Changing an antibody Fv against a LOTUS domain protein

The target is an OST-HTH/LOTUS domain-containing protein from Pseudomonadota, and the sequence used may be just one domain of it. The site spans its N-terminal helix, a later helix, and the neighboring loops and strands. All structures and binding effects here, however plausible, are computed predictions rather than measurements.

Target sequence: MDEELLKLLVDAYNSVKRDERGFASLSAIGQLAGNRSSFDTRNYGFKRLSDLIEAIPNFQTERREDGRTFVKRVR

Starting Fv: VH: EVQLVESGGGLVKPGGSLRLSCAASGFTFRKSNMHWVRQAPGKGLEWVSSIHWLNGNKYYADSVKGRFTISRDNSGNSLFLQMNSLRVEDTAVYYCARLEKLVIGGIKHFLLGNWGQGTLVTVSS VL: QSVLTQTPSASGTPGQRVTISCSGSRSILEWYDLYWFQQFPGAAPQLLIYRADIRHSGVPARFSGSKSDTSASLAISGLRSEDEAHYYCAALNNVRLRLVFGGGTKVTVL

Predicted structure:
Amino acid sequence: MDEELLKLLVDAYNSVKRDERGFASLSAIGQLAGNRSSFDTRNYGFKRLSDLIEAIPNFQTERREDGRTFVKRVR
Amino acid sequence: EVQLVESGGGLVKPGGSLRLSCAASGFTFRKSNMHWVRQAPGKGLEWVSSIHWLNGNKYYADSVKGRFTISRDNSGNSLFLQMNSLRVEDTAVYYCARLEKLVIGGIKHFLLGNWGQGTLVTVSS
Amino acid sequence: QSVLTQTPSASGTPGQRVTISCSGSRSILEWYDLYWFQQFPGAAPQLLIYRADIRHSGVPARFSGSKSDTSASLAISGLRSEDEAHYYCAALNNVRLRLVFGGGTKVTVL
């Protein structure tokens, strides 16, 4: 039951800065999720948050020129 | 052309074992999440087990946990289901299924669009 | 009982619209990936709808999906005799790869 994981990530997404297209820094989401809980991507079998996010249909991902990943919530 | 072909079904007594195989072709098997789904005669579909392509984590329905083991051989493009301590209620057609990931316009879609024909397992005294 | 609940049957005459419902918890309908499958006798299930409302490649436009807080729906417009089959909804937890199926609905074309 990973409803709490998805809710945690969506709540973090809603709490961080988003650009005019609705994209937020994935690292900012991860930092906030970790501050709010014992969140650790390795508990779900993923080494990196970007790998966990790629398994979830609820976020669109965009890799920017500096190598950072940004995400937008999609339905 | 994507193909999934199950084999290894048959008649077995309660308490017995069988090993099912699913031979895959026409797609990058090592990058696909794979599932076993069964259907008892005249009944609905029931999920059995899944294996993640990246981390190899294995997941099981409560009804089979501790008795069944999912595994894969990426070099041989094959998925397996080891079934031990079989019970009459395990009688079913067993399908393997592929969860395909498509990215369209940056949006990830996950499709259960490829299924094998199934292999029949009958557990009977 | 099943986590996803479907009525066991539905019927219509050729040309009619038939709607199949799939009830589930708000949690499942909000967070899980949702699917519809068609299954003919003796055959494997075939994907009709993914992501609750997107038709799989090759699926006729008369099939459409939708969802609310507590249910998902499959509509078949312009019903044809070849639509007589069992229909299953399903929900996938993508993180844990856990999949649940509804009990299925047999659609009969009269």

Numbering is sequential along each chain. Binder residues are labeled heavy or light, and all others belong to the target.

At the start, heavy CDR-H2 lay against G45, F46 and D51, while CDR-H3 ran along the stretch from I53 to Q60. The light chain covered the N-terminal helix and also reached Y44, P57 and R75.

The first step, light H56P/N93D, was predicted to bind worse. Light 56 had no lasting target contact in either form. Light 93 moved from D2 to M1, hydrogen bonding to its backbone, while light S27 lost its bond to E3. A new carboxylate may be unwelcome near the acidic D2 and E3, though the proline could also have contributed.

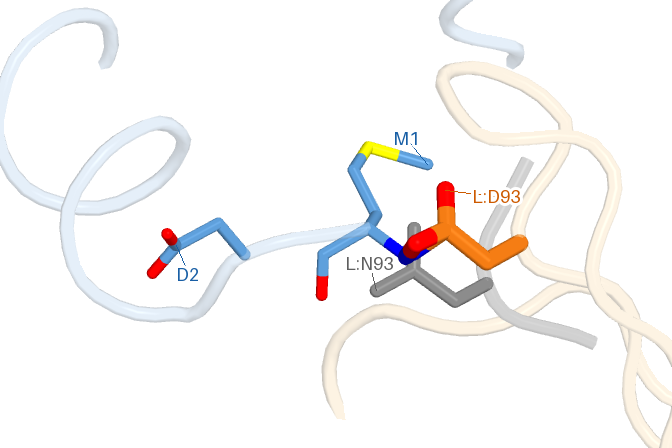
Light N93D beside target M1 and D2, with the old side chain gray, the new one orange and target residues blue. Only one of the repeated predictions is pictured each time, with dashes for its possible hydrogen bonds; the text follows the consensus of the predictions, so the two can differ.

The calculation disfavored heavy N57T with light R51F. Heavy 57 only grazed the target before and after. Light R51 had rested against P57 and hydrogen bonded to its backbone, whereas phenylalanine, which has no side-chain donor, lay against R75. Losing that bond is a plausible cost, but the two changes were not separated.

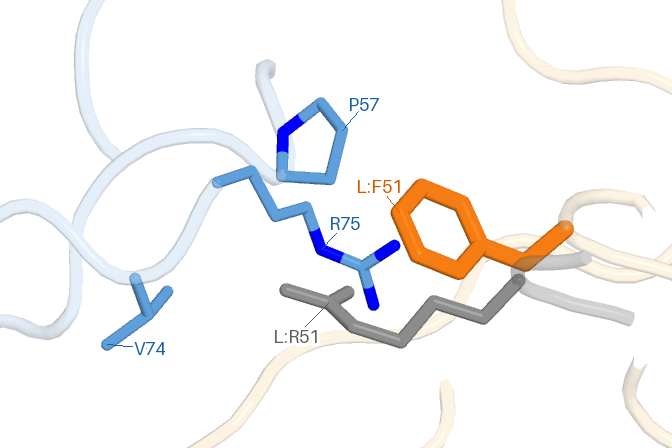
Light R51F with target P57, V74 and R75.

Light R51Y, on its own, was also predicted to bind worse. Tyrosine touched both P57 and R75, but the hydrogen bond to P57 was again missing, and new polar contacts elsewhere did not compensate. Arginine's long, flexible donor seems to suit this spot better than a ring.

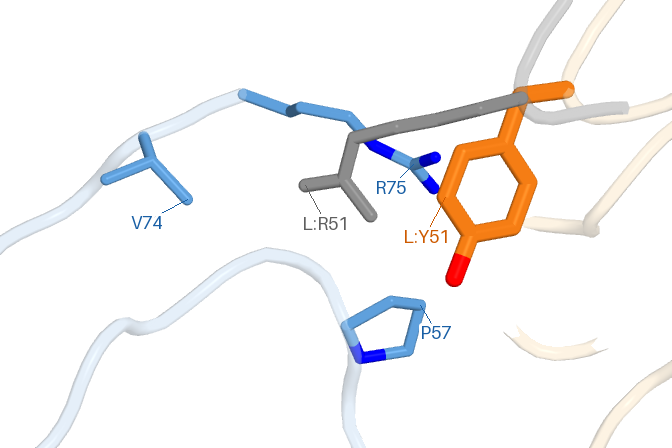
Light R51Y with target P57, V74 and R75.

Heavy G105D/G106S was favored by the calculation and became the best design so far. The contacts do not explain why. The backbone bond from heavy 105 to Q60 disappeared, both new residues only brushed the target, and heavy K108 lost its bonds to I53 and I56. Heavy F110 and light N94 did gain contact with I56, so replacing the flexible glycines may have reseated the loop.

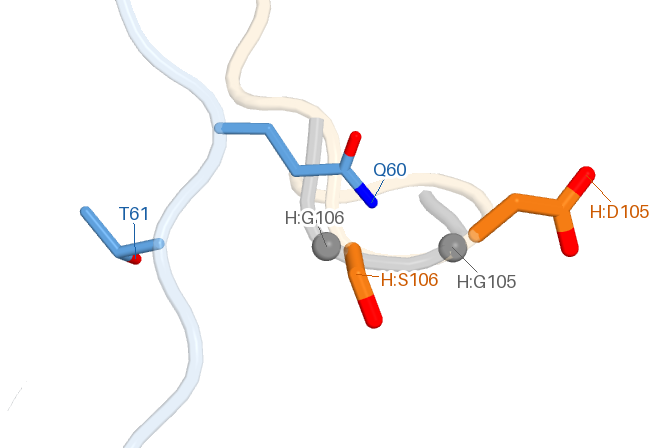
Heavy G105D/G106S near target Q60 and T61.

On that background, heavy I107L with light N93Y was predicted to bind worse. Leucine kept the Q60 contact and added V74. Tyrosine hydrogen bonded to the backbone of D2, the residue asparagine had already engaged, and extended to L6. However, heavy F110 and light N94 lost I56, and this step alone could not show which change was responsible.

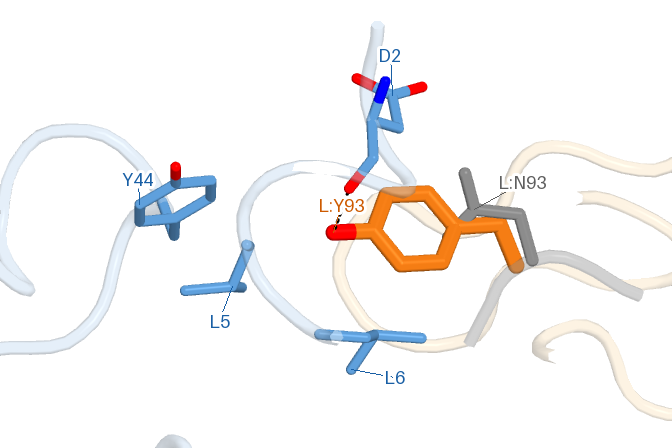
Light N93Y with target D2, L5, L6 and Y44.

Heavy K108R/F110P was strongly disfavored by the calculation, and no reliable binding pose emerged. The lysine had lain along E54 and bonded to the F59 backbone, while the phenylalanine covered A55, I56 and P57. Proline removes that ring and restricts the backbone, and arginine brings a bulkier charged tip, so either could have upset CDR-H3.

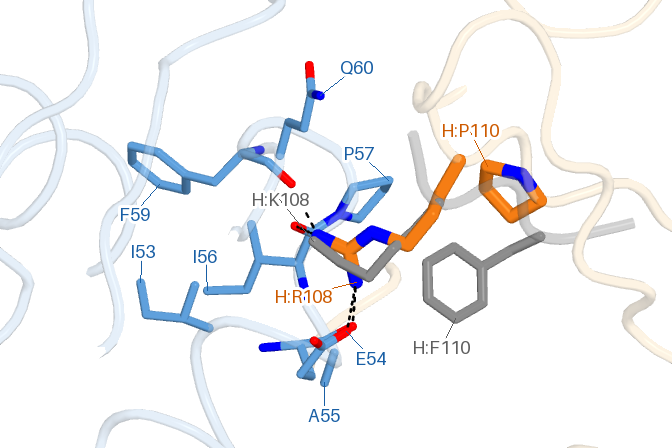
Heavy K108R/F110P with target I53 through P57, F59 and Q60.

With light N93Y/R98K, predicted binding was about unchanged, and neither change was kept. Light 98 had no persistent target contact as arginine or lysine. The tyrosine again reached D2 and L6, while contacts around E54 and I56 were reshuffled.

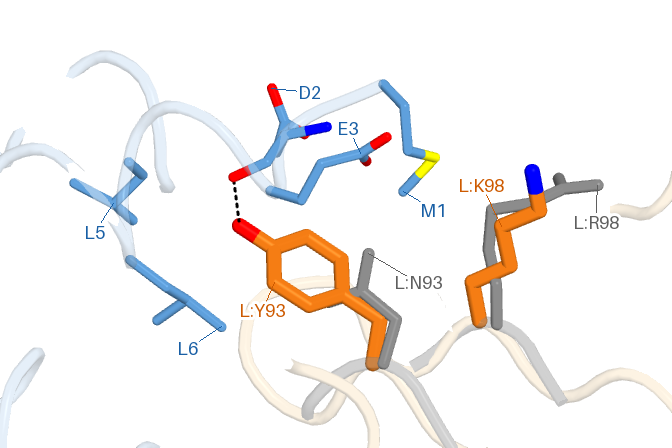
Light N93Y/R98K with target M1, D2, E3, L5 and L6.

Light N93Y alone likewise left the prediction about level and was not retained. Its added L6 contact came with heavy F110 and light N94 leaving I56, so gains and losses may have canceled. This suggests that light R98K had mattered little, and that heavy I107L lay behind the earlier setback.

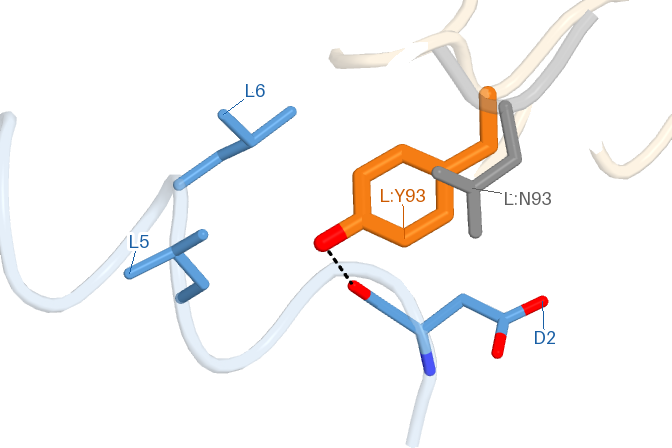
Light N93Y with target D2, L5 and L6.

Next came heavy I107S/K108N, which was predicted to bind far worse. Serine replaced the packing against Q60 with a hydrogen bond, and asparagine bonded to the backbone of E54 instead of F59. These short polar residues probably could not replace the nonpolar surface, reach and positive charge that had been removed.

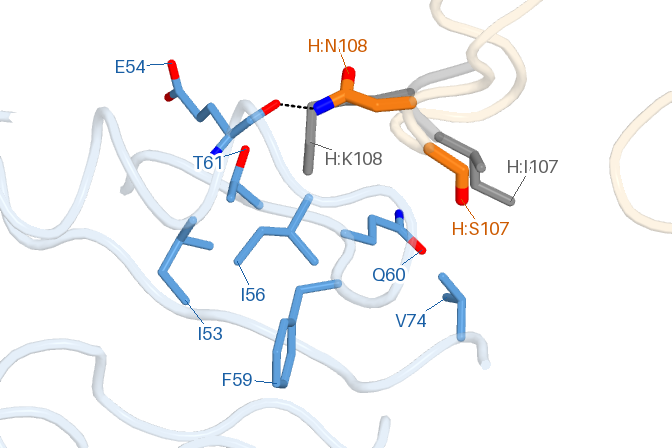
Heavy I107S/K108N with target I53, E54, I56, F59, Q60, T61 and V74.

The calculation strongly disfavored heavy S106T/K108D, leaving no trustworthy pose. The serine had been only marginally in contact with Q60 and T61, whereas aspartate would put a negative charge where lysine had lain against E54. Repulsion is a reasonable guess, although the branched threonine could also have strained the loop.

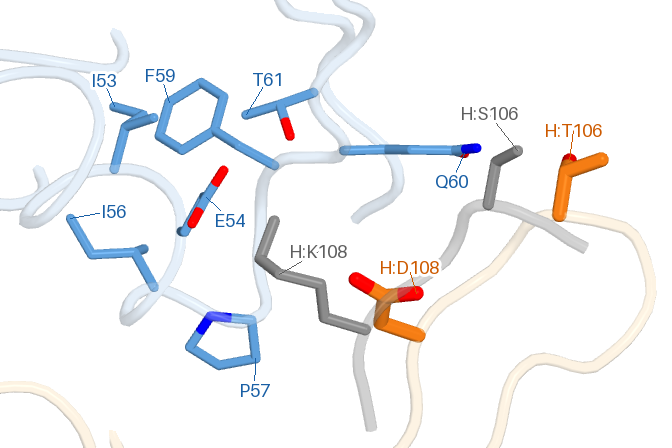
Heavy S106T/K108D with target I53, E54, I56, P57, F59, Q60 and T61.

Tested alone, heavy I107L was predicted to bind worse. Leucine again touched V74 as well as Q60, and heavy K108 regained bonds to I53 and I56, while light V95 shifted from D2 to L52. Those contacts offer no clear explanation. Isoleucine's beta branching may better support the local backbone shape.

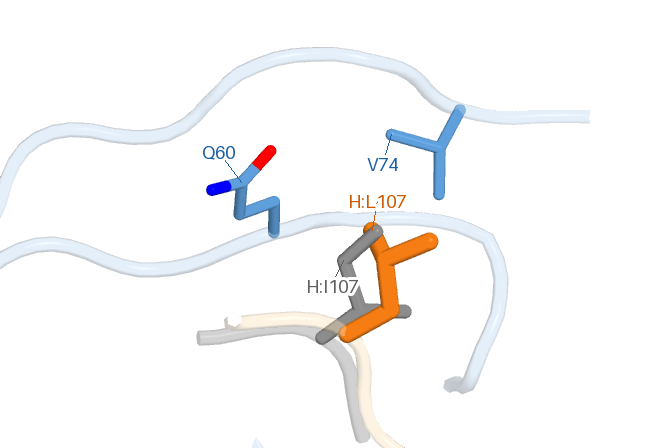
Heavy I107L with target Q60 and V74.

Light N94H was predicted to bind better, and it joined heavy G105D/G106S in the best design so far. Histidine touched I56 and P57 just as asparagine had, and the only other difference was light V95 leaving D2. A flat ring may cover this nonpolar patch more snugly than a small amide.

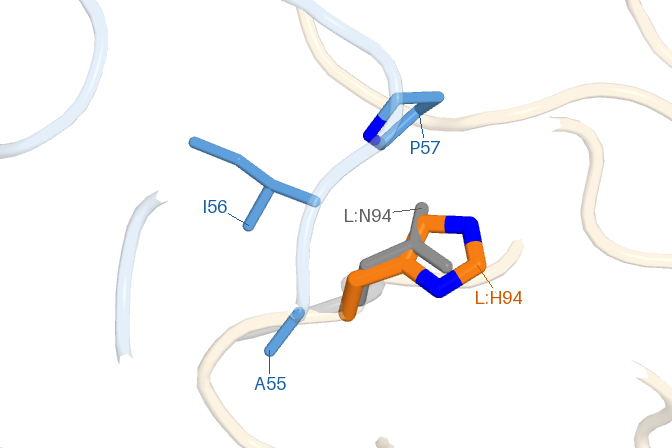
Light N94H with target A55, I56 and P57.

The pair light W31L/V95M was disfavored by the calculation. Tryptophan had spanned E3, L6, K7 and V10 along the N-terminal helix, but leucine reached only E3 and L6. Methionine kept L5 and added D2, L6, L52 and I56, yet gave up valine's contact with Y44. Reduced helix coverage may have outweighed that reach, though neither change was tested alone.

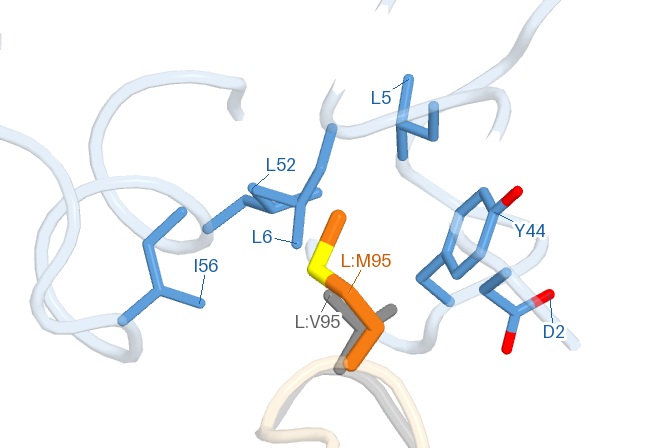
Light V95M with target D2, L5, L6, Y44, L52 and I56.

With heavy F110I, the Fv was predicted to bind far worse and could not be placed with confidence. Isoleucine is hydrophobic too, but it lacks the broad ring that had lain across A55, I56 and P57. This single change suggests that shape matters here as well as hydrophobicity.

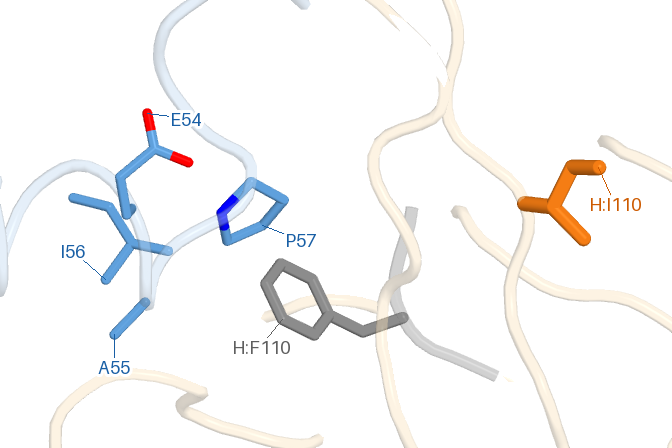
Heavy F110I laid onto the earlier design's pose, with target E54, A55, I56 and P57.

Heavy F110M with light R51E was heavily disfavored by the calculation. Methionine held no lasting target contact, and heavy K108 came away from E54. Glutamate removed the like-charge pairing between light R51 and R75, but it hardly reached R75 and lost the P57 backbone bond. Both results fit the earlier evidence at these positions.

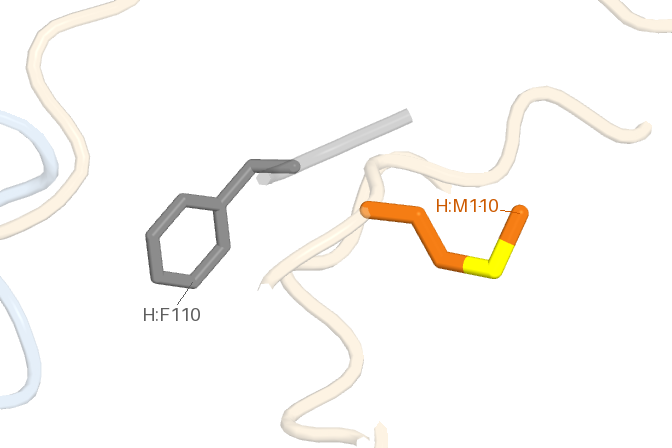
Heavy F110M, with the earlier binder laid onto the new pose and no target residue near enough to draw.

Heavy S106G with light N93Y was predicted to bind better, and both were kept. Where serine had leaned against Q60, the restored glycine hydrogen bonded through its backbone to T61. Tyrosine bonded to the D2 backbone and spread over D2, E3 and L6. Light E30 gained a salt bridge to R73, while light D53 lost its bridge to R75. The tyrosine's earlier neutrality points toward the glycine, but that test lacked light H94, so the credit remains uncertain.

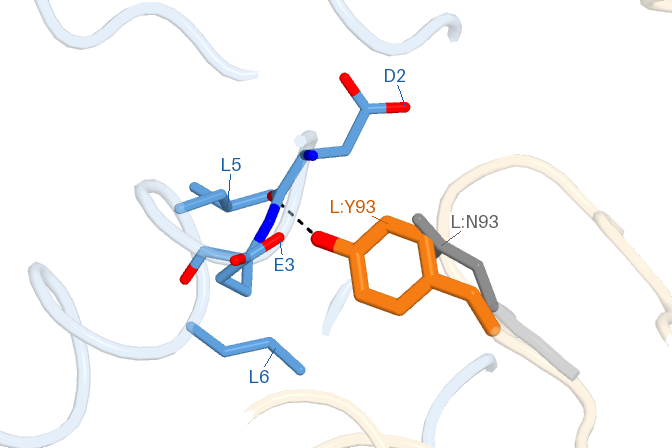
Light N93Y with target D2, E3, L5 and L6.

That design was the best overall. It differed from the start by heavy G105D and light N93Y/N94H, and it was predicted to bind far better, with a confidently modeled interface.

Final Fv: VH: EVQLVESGGGLVKPGGSLRLSCAASGFTFRKSNMHWVRQAPGKGLEWVSSIHWLNGNKYYADSVKGRFTISRDNSGNSLFLQMNSLRVEDTAVYYCARLEKLVIDGIKHFLLGNWGQGTLVTVSS VL: QSVLTQTPSASGTPGQRVTISCSGSRSILEWYDLYWFQQFPGAAPQLLIYRADIRHSGVPARFSGSKSDTSASLAISGLRSEDEAHYYCAALYHVRLRLVFGGGTKVTVL

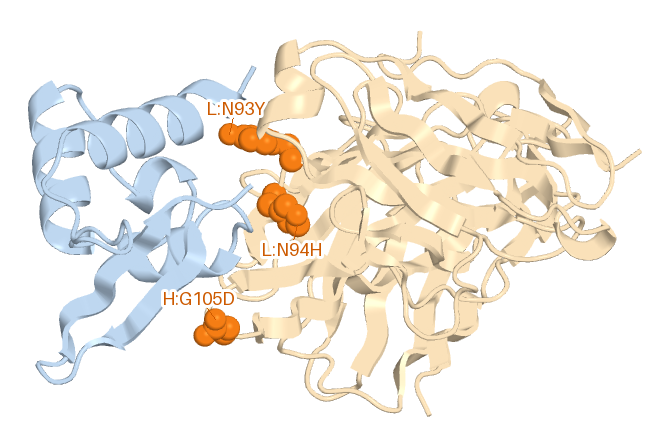
The final complex, with the target pale blue, the binder pale orange and side chains that differ from the start as orange spheres.

For this target, the predictions favor a binder anchored on the stretch from E54 to T61. That means phenylalanine at heavy 110 over A55 through P57, histidine at light 94 against I56 and P57, isoleucine at heavy 107 against Q60, and arginine at light 51 bonding to the P57 backbone. With evidence only from paired changes, they also favor lysine at heavy 108 along E54, and aspartate followed by glycine at heavy 105 and 106, whose backbones met Q60 and T61.

On the N-terminal helix, the best design used broad aromatics at light 31 and 93, with light V95 against L5, L6 and Y44. The salt bridges from heavy K101 to E54 and light R96 to D2 also formed part of its interface, as did the CDR-H2 contacts around F46, but those residues were never varied. The calculations argue against losing the ring at heavy 110, replacing light R51 or heavy I107, and, more tentatively, replacing heavy K108 or putting acidic groups beside D2 or E54. Extra contacts alone were a poor guide to predicted binding.